Researcher: How does a nanobody grip a surface that mixes acidic side chains, which are costly to strip of water, with exposed loop backbone and hydrophobic patches? The target is a CN hydrolase domain-containing protein from Massilia.

Target sequence: MLNIDVNANHFHAALAEHWKTDSLPDFIGIIAGDGTMLAMEEKEDYVDRRPRYDIRPAGVTSIDSFPGDPEHYFTEVTPYIHRAPISGTDAYAICGEGVMGNEGFVAVVNPRGLVWAACFSVSNPFYEVRVVDYCVEARSTHEIIWRFPVERPWEIGFTYLDF

Starting nanobody: DVQLVESGGGLVQAGGSLRLSCAASGFTVSDYYMYWGRQAPGKGREWVSGISRKTGKTAYASSVKGRFTISRDNAKNTLYLQMNNLKPEDTALYYCARIPTLKEGNDGGLYWGQGTQVTVSS

Predicted complex (target, then binder):
Amino acid sequence: MLNIDVNANHFHAALAEHWKTDSLPDFIGIIAGDGTMLAMEEKEDYVDRRPRYDIRPAGVTSIDSFPGDPEHYFTEVTPYIHRAPISGTDAYAICGEGVMGNEGFVAVVNPRGLVWAACFSVSNPFYEVRVVDYCVEARSTHEIIWRFPVERPWEIGFTYLDF
Amino acid sequence: DVQLVESGGGLVQAGGSLRLSCAASGFTVSDYYMYWGRQAPGKGREWVSGISRKTGKTAYASSVKGRFTISRDNAKNTLYLQMNNLKPEDTALYYCARIPTLKEGNDGGLYWGQGTQVTVSS
């Protein structure tokens, strides 16, 4: 698993550089600010024409393990302006969209850099974010809330909103 | 003043086609992730198709993939949904939606138009 420090002040150099221009590794899972990454397996099923998720860890890797030029593995994300403070820290949560119309991301950031980001291809964009009980809650355009514990973001919970 | 006005719905026989339009005002469609949703009576809202603001890349719900095509015309500031091979299960109120961006700050989250009714008969 990854080591998450919400107060981090040490970051992987290439990751920190690309984050300045809203770029993240093209990766499905959790990206920590130190350049370690946790691959997440995306399983989904459809109930009443809406997704139901089983998202689970698949293995740890690192940005430094990419073959060839790391510049070829970064892609731009689109963060939204809404941000949610994380009580007891100087960090906050944000969310947005990935490259494709079915992609979304969530991130925790402090004034010094990116603490972690979570990127998925089955989520759709996330358009609202809040922090409740030290968990980041991000709402997708599927009207599903994804819950990420701030220091263990791979332990993802889901709330399927009724209409 | 942000407005989304959907049109192009109607009654169509199964196998038929319709093209929905979403005329936007008060903002530029290419500055936002835009999408079509639908809601059948007594059912929850279903995301149908979206288009990314930066890349213009699209995605579709599995129930419509291969039959529906989302597009936008930036000169007309309009979003479209081309619907082919329509089925009775596609009967719903169709609406376009815009999600917020950094440029607008706290714009109140997701905005939906009033919708346009699509009814597909057997």

Modeller: Every structure and outcome here is computed, not measured. Numbering runs sequentially along each chain, without an antibody scheme.

Researcher: What does R53Y, in the binder's CDR2, do?

Modeller: The modelled interaction gets stronger, and this becomes the working design. Both arginine and tyrosine rest against target Thr78, so the contacts don't explain the gain.

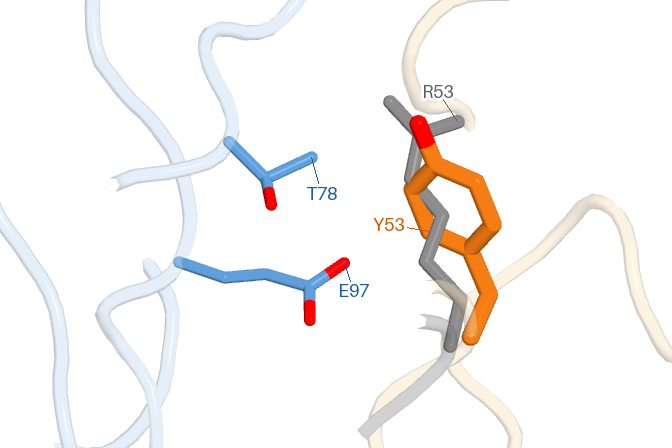
R53Y near target Thr78 and Glu97, with the old side chain gray, the new one orange and target residues blue. Here and below, any dashes link polar atoms that lie close in one sampled model; the text follows the consensus of the predictions, so the two can differ.

Researcher: And K57P, in the same loop?

Modeller: That is expected to be a far weaker binder. Lys57 lies against target Val99 and Met100. Proline keeps only Met100, and binder Thr55 loses its hydrogen bond to Val99's backbone. Proline's rigidity may distort the loop.

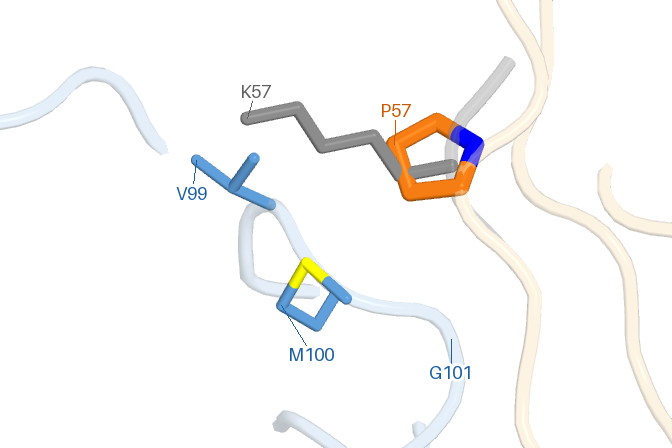
K57P beside target Val99, Met100 and Gly101.

Researcher: What about Y33F/T101Q, in CDR1 and CDR3?

Modeller: Predicted binding weakens greatly, with no reliable placement of the nanobody. Previously, Tyr33 sits against target Glu97, Gly101 and Pro125 and hydrogen-bonds to Gly101's backbone, while binder Thr101 pairs backbones with target Ile81. Either mutation could be responsible.

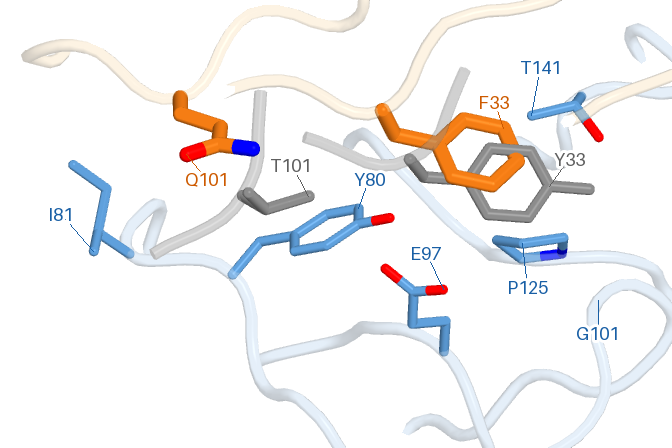
Y33F/T101Q with target Ile81, Glu97, Gly101 and Pro125.

Researcher: How does K54E, in CDR2, fare?

Modeller: The modelled interaction gets much weaker, and the binding arrangement becomes uncertain. Lys54 forms a salt bridge with target Glu76, so glutamate probably turns attraction into repulsion.

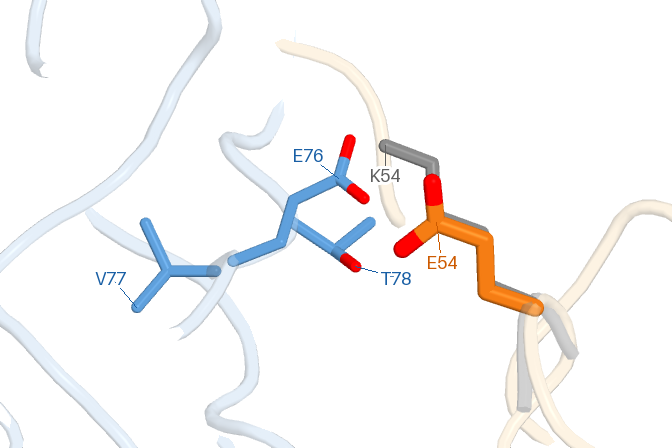
K54E laid onto the earlier design's pose, near target Glu76 and Thr78.

Researcher: And Y33V?

Modeller: A much weaker binder is expected, without a dependable pose. Valine is probably too short to fill tyrosine's place, and its side chain cannot hydrogen-bond to target Gly101.

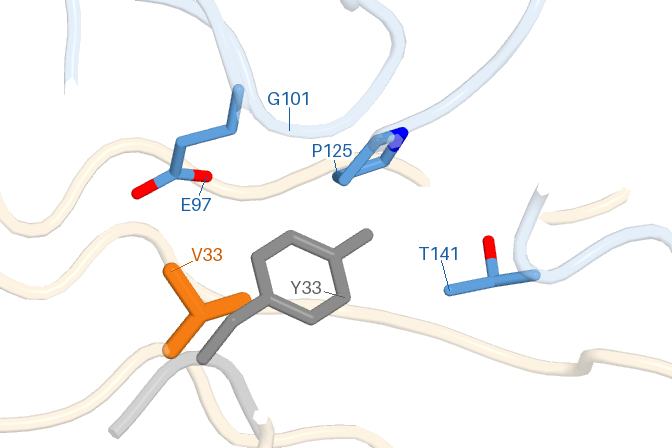
Y33V among target Glu97, Gly101 and Pro125.

Researcher: What happens with Y32G/Y53V/T101P/L102Y, across all three CDRs?

Modeller: The modelled interaction weakens. Binder Pro101 loses the backbone hydrogen bond to target Ile81, a possible cause, though no mutation is isolated. Val53 keeps target Thr78 and adds Glu97, while binder residue 102 shifts from target Thr78 and Pro79 to Tyr80 and Ile81. Binder position 32 has no lasting contact either way.

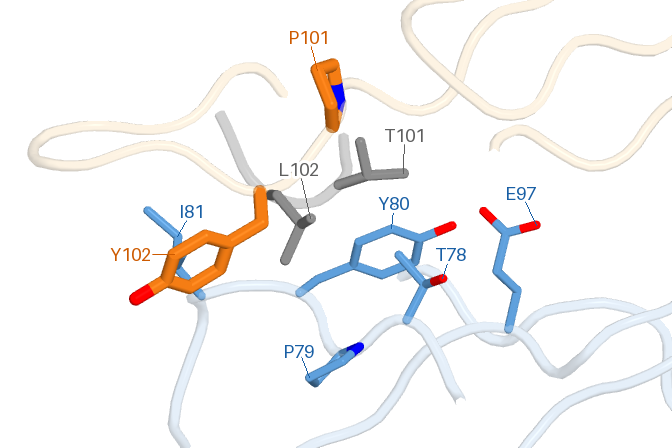
L102Y/T101P along target Thr78, Pro79, Tyr80 and Ile81.

Researcher: And Y53K/K57W?

Modeller: Binding is predicted to be far weaker. Both positions keep their target partners, Thr78 for the first and Val99 and Met100 for the second. In the binder's framework, Gln39 loses a hydrogen bond to target Phe163's backbone, and Arg45 nears the similarly charged target Arg139. These shifts may contribute, but neither mutation can be singled out.

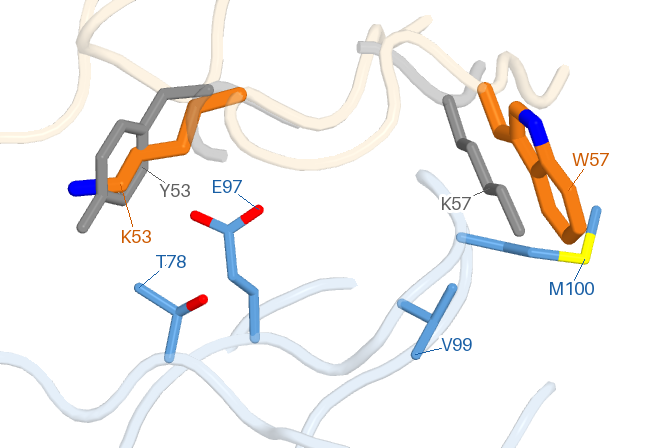
Y53K/K57W with target Thr78, Val99 and Met100.

Researcher: What of Y33M/Y35F/K103E/G108L?

Modeller: The modelled interaction weakens sharply, leaving no trustworthy pose. Beforehand, binder Tyr35 meets target Thr141, Lys103 grazes target Ile81, and Gly108 has no regular partner. Losing Tyr33's ring and hydroxyl is a plausible cause, though the other mutations may matter.

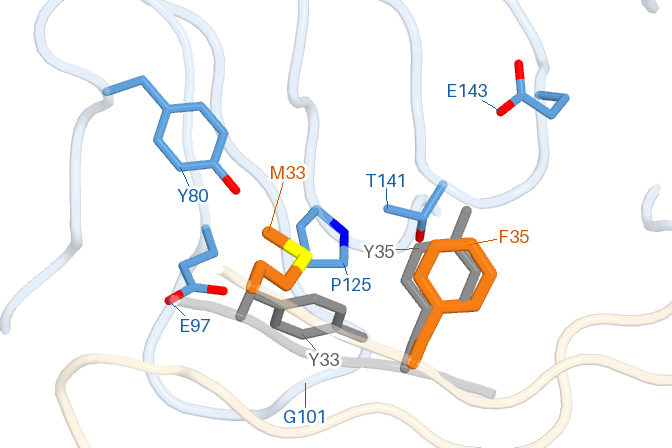
Y33M/Y35F near target Glu97, Gly101, Pro125 and Thr141.

Researcher: How about S52A/L110Y, in CDR2 and CDR3?

Modeller: This design is expected to bind much more weakly. Tyr110 keeps leucine's contact with target Tyr127 and adds a hydrogen bond to target Glu143. However, Ala52 loses serine's hydrogen bond to target Glu97, and binder Gln39 loses its bond to target Phe163. A new hydrogen bond need not mean a net gain.

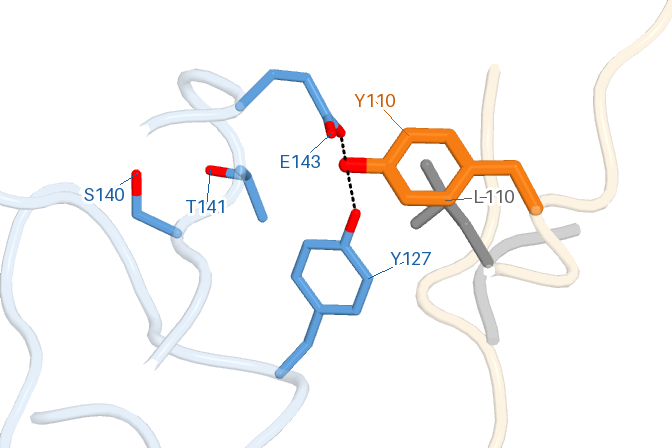
L110Y beside target Tyr127 and Glu143.

Researcher: And Y33F alone?

Modeller: The modelled interaction gets far weaker, and the nanobody cannot be placed reliably, even without T101Q. Phenylalanine lacks only tyrosine's hydroxyl, which suggests that the hydrogen bond to target Gly101's backbone is central.

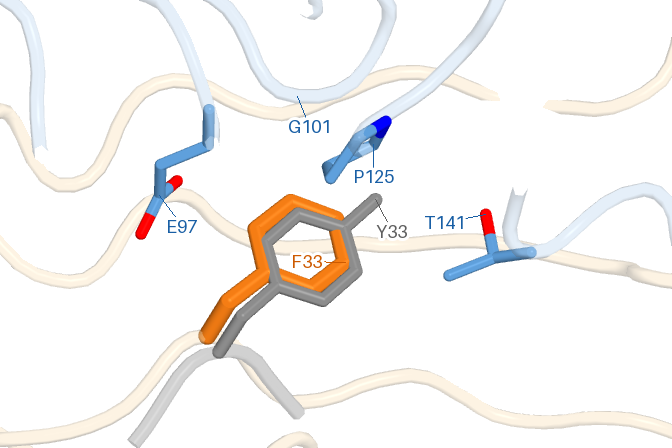
Y33F with target Glu97, Gly101 and Pro125.

Researcher: What does Y53V/T55S/L102E/L110D do?

Modeller: Predicted binding is about the same, so the working design still carries only R53Y. Val53 trades target Thr78 for Glu97, and Ser55 keeps the bond to target Val99's backbone. Glu102 leaves target Thr78 and Pro79 and just brushes His82, Asp110 leaves target Tyr127, and binder Ser52 loses its bond to Glu97. The lost contacts seem dispensable or compensated.

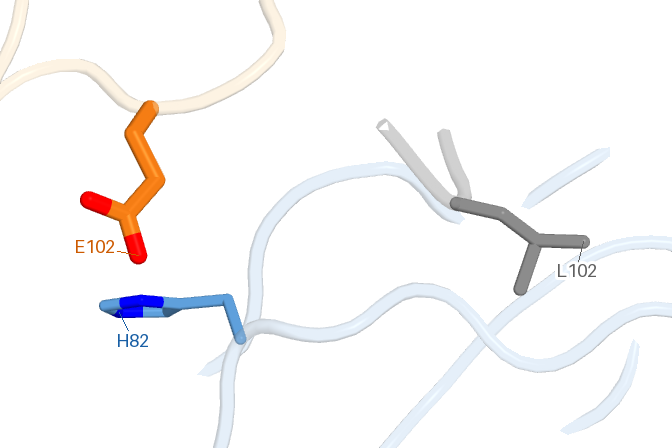
L102E near target His82, with the old binder laid onto the new pose.

Researcher: And T55F/G108T?

Modeller: A stronger binder is expected, and both mutations join the working design. Phe55 gives up threonine's hydrogen bond to target Val99's backbone but lies against both Val99 and Glu76. Thr108, like glycine, has no persistent contact. Binder Tyr53 gains a backbone hydrogen bond to target Glu97 as Ser52 loses its bond there, and binder Lys54 settles against Glu76. The ring may help by burying more surface, but its effect isn't isolated.

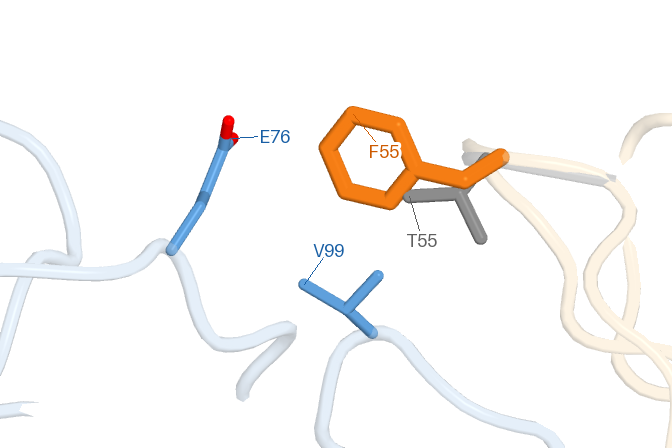
T55F with target Glu76 and Val99.

Researcher: What about P100V/T101G/L102D/D107K, all in CDR3?

Modeller: The modelled interaction strengthens, making this the working design. Val100 loses proline's light contacts with target Tyr80 and Tyr127, and binder Gly101 loses the backbone bond to target Ile81. Asp102 only skims Ile81, where leucine rested, and Lys107 newly grazes target His82. Meanwhile binder Thr108 gains contact with His82, and framework Ser63 with target Arg49. The benefit may be indirect, through a reshaped loop.

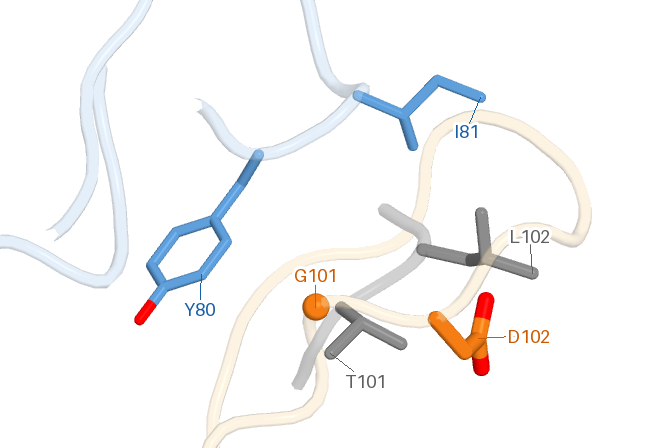
L102D/T101G near target Tyr80 and Ile81.

Researcher: And A59G, in CDR2?

Modeller: Predicted binding hardly changes, and alanine stays. Ala59 rests against target Gly101 and Asn102, which glycine scarcely reaches, so its methyl group appears to contribute little.

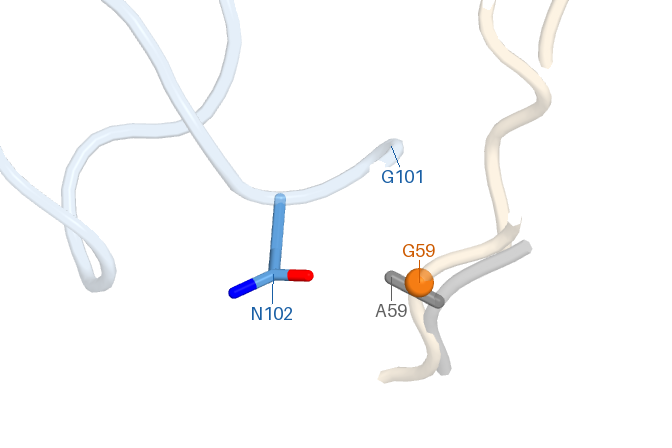
A59G beside target Gly101 and Asn102.

Researcher: How does Y33Q/G101V/T108Q/L110F fare?

Modeller: It is expected to be a far weaker binder, with no credible pose. It replaces Tyr33 along with binder Gly101, near target Tyr80, and Leu110, against target Tyr127. It also removes Thr108, which now touches target His82 and hydrogen-bonds to Glu128. The single mutations at Tyr33 suggest that its loss could suffice.

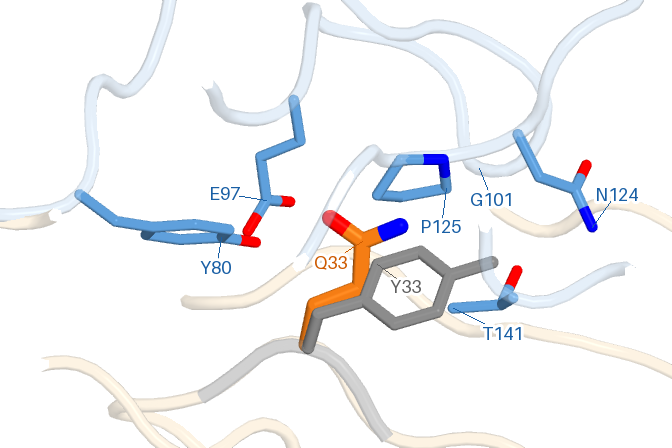
Y33Q laid onto the earlier design's pose, near target Glu97, Gly101 and Pro125.

Researcher: And Y33R/N106L?

Modeller: The modelled interaction becomes much weaker, and placement is again uncertain. Binder Asn106 only brushes target Ile81, His82 and Arg83, so Tyr33 is the likelier loss. Arginine can donate hydrogen bonds, but probably not with tyrosine's geometry.

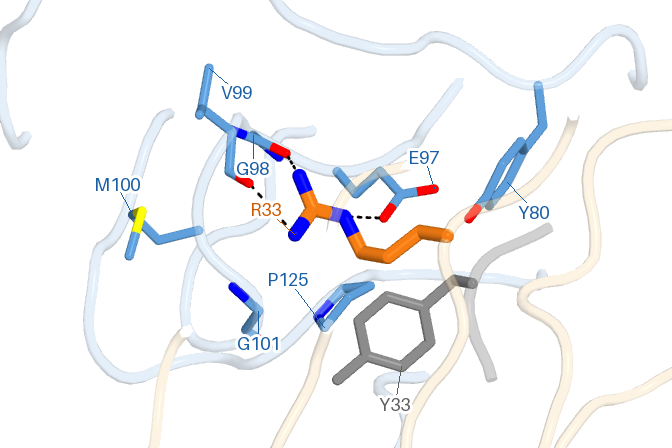
Y33R with target Glu97, Val99, Gly101 and Pro125.

Researcher: Which design is best overall?

Modeller: The one carrying R53Y/T55F/P100V/T101G/L102D/D107K/G108T. It is expected to be a far stronger binder than the start, and its interface is predicted with confidence.

Final sequence: DVQLVESGGGLVQAGGSLRLSCAASGFTVSDYYMYWGRQAPGKGREWVSGISYKFGKTAYASSVKGRFTISRDNAKNTLYLQMNNLKPEDTALYYCARIVGDKEGNKTGLYWGQGTQVTVSS

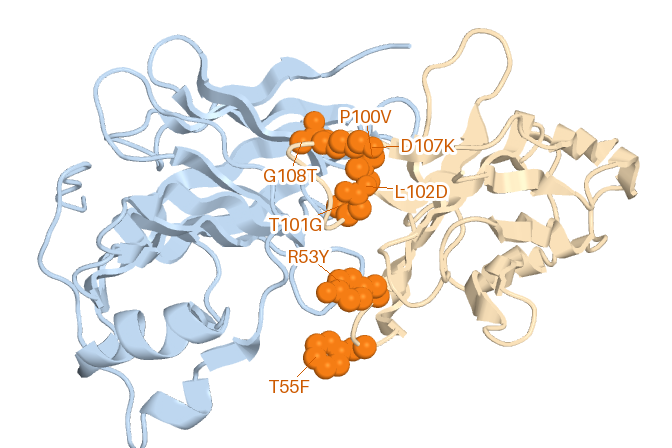
The final complex, with the target pale blue, the binder pale orange and side chains that differ from the start as orange spheres.

Researcher: What does this target want from a binder?

Modeller: The predictions most clearly favor tyrosine at binder position 33, fitted against target Glu97 and Pro125 with its hydroxyl bonded to Gly101's backbone. They also favor lysine at binder position 54, opposite target Glu76.

Nearby in CDR2, tyrosine is preferred to arginine at 53, and the best design sets Phe55 and Lys57 against target Val99. CDR3 seems more adaptable, with Ile99 and Leu110 on target Tyr127 and Thr108 reaching target His82 and Glu128. Framework Glu46 pairs with target Arg49, and Trp47 lies against target His142, though neither is tested by mutation.

The predictions argue against replacing binder Tyr33, even with phenylalanine, and against glutamate at 54 or proline at 57. They also disfavor Y53K/K57W and S52A/L110Y as pairs, without showing which member is responsible.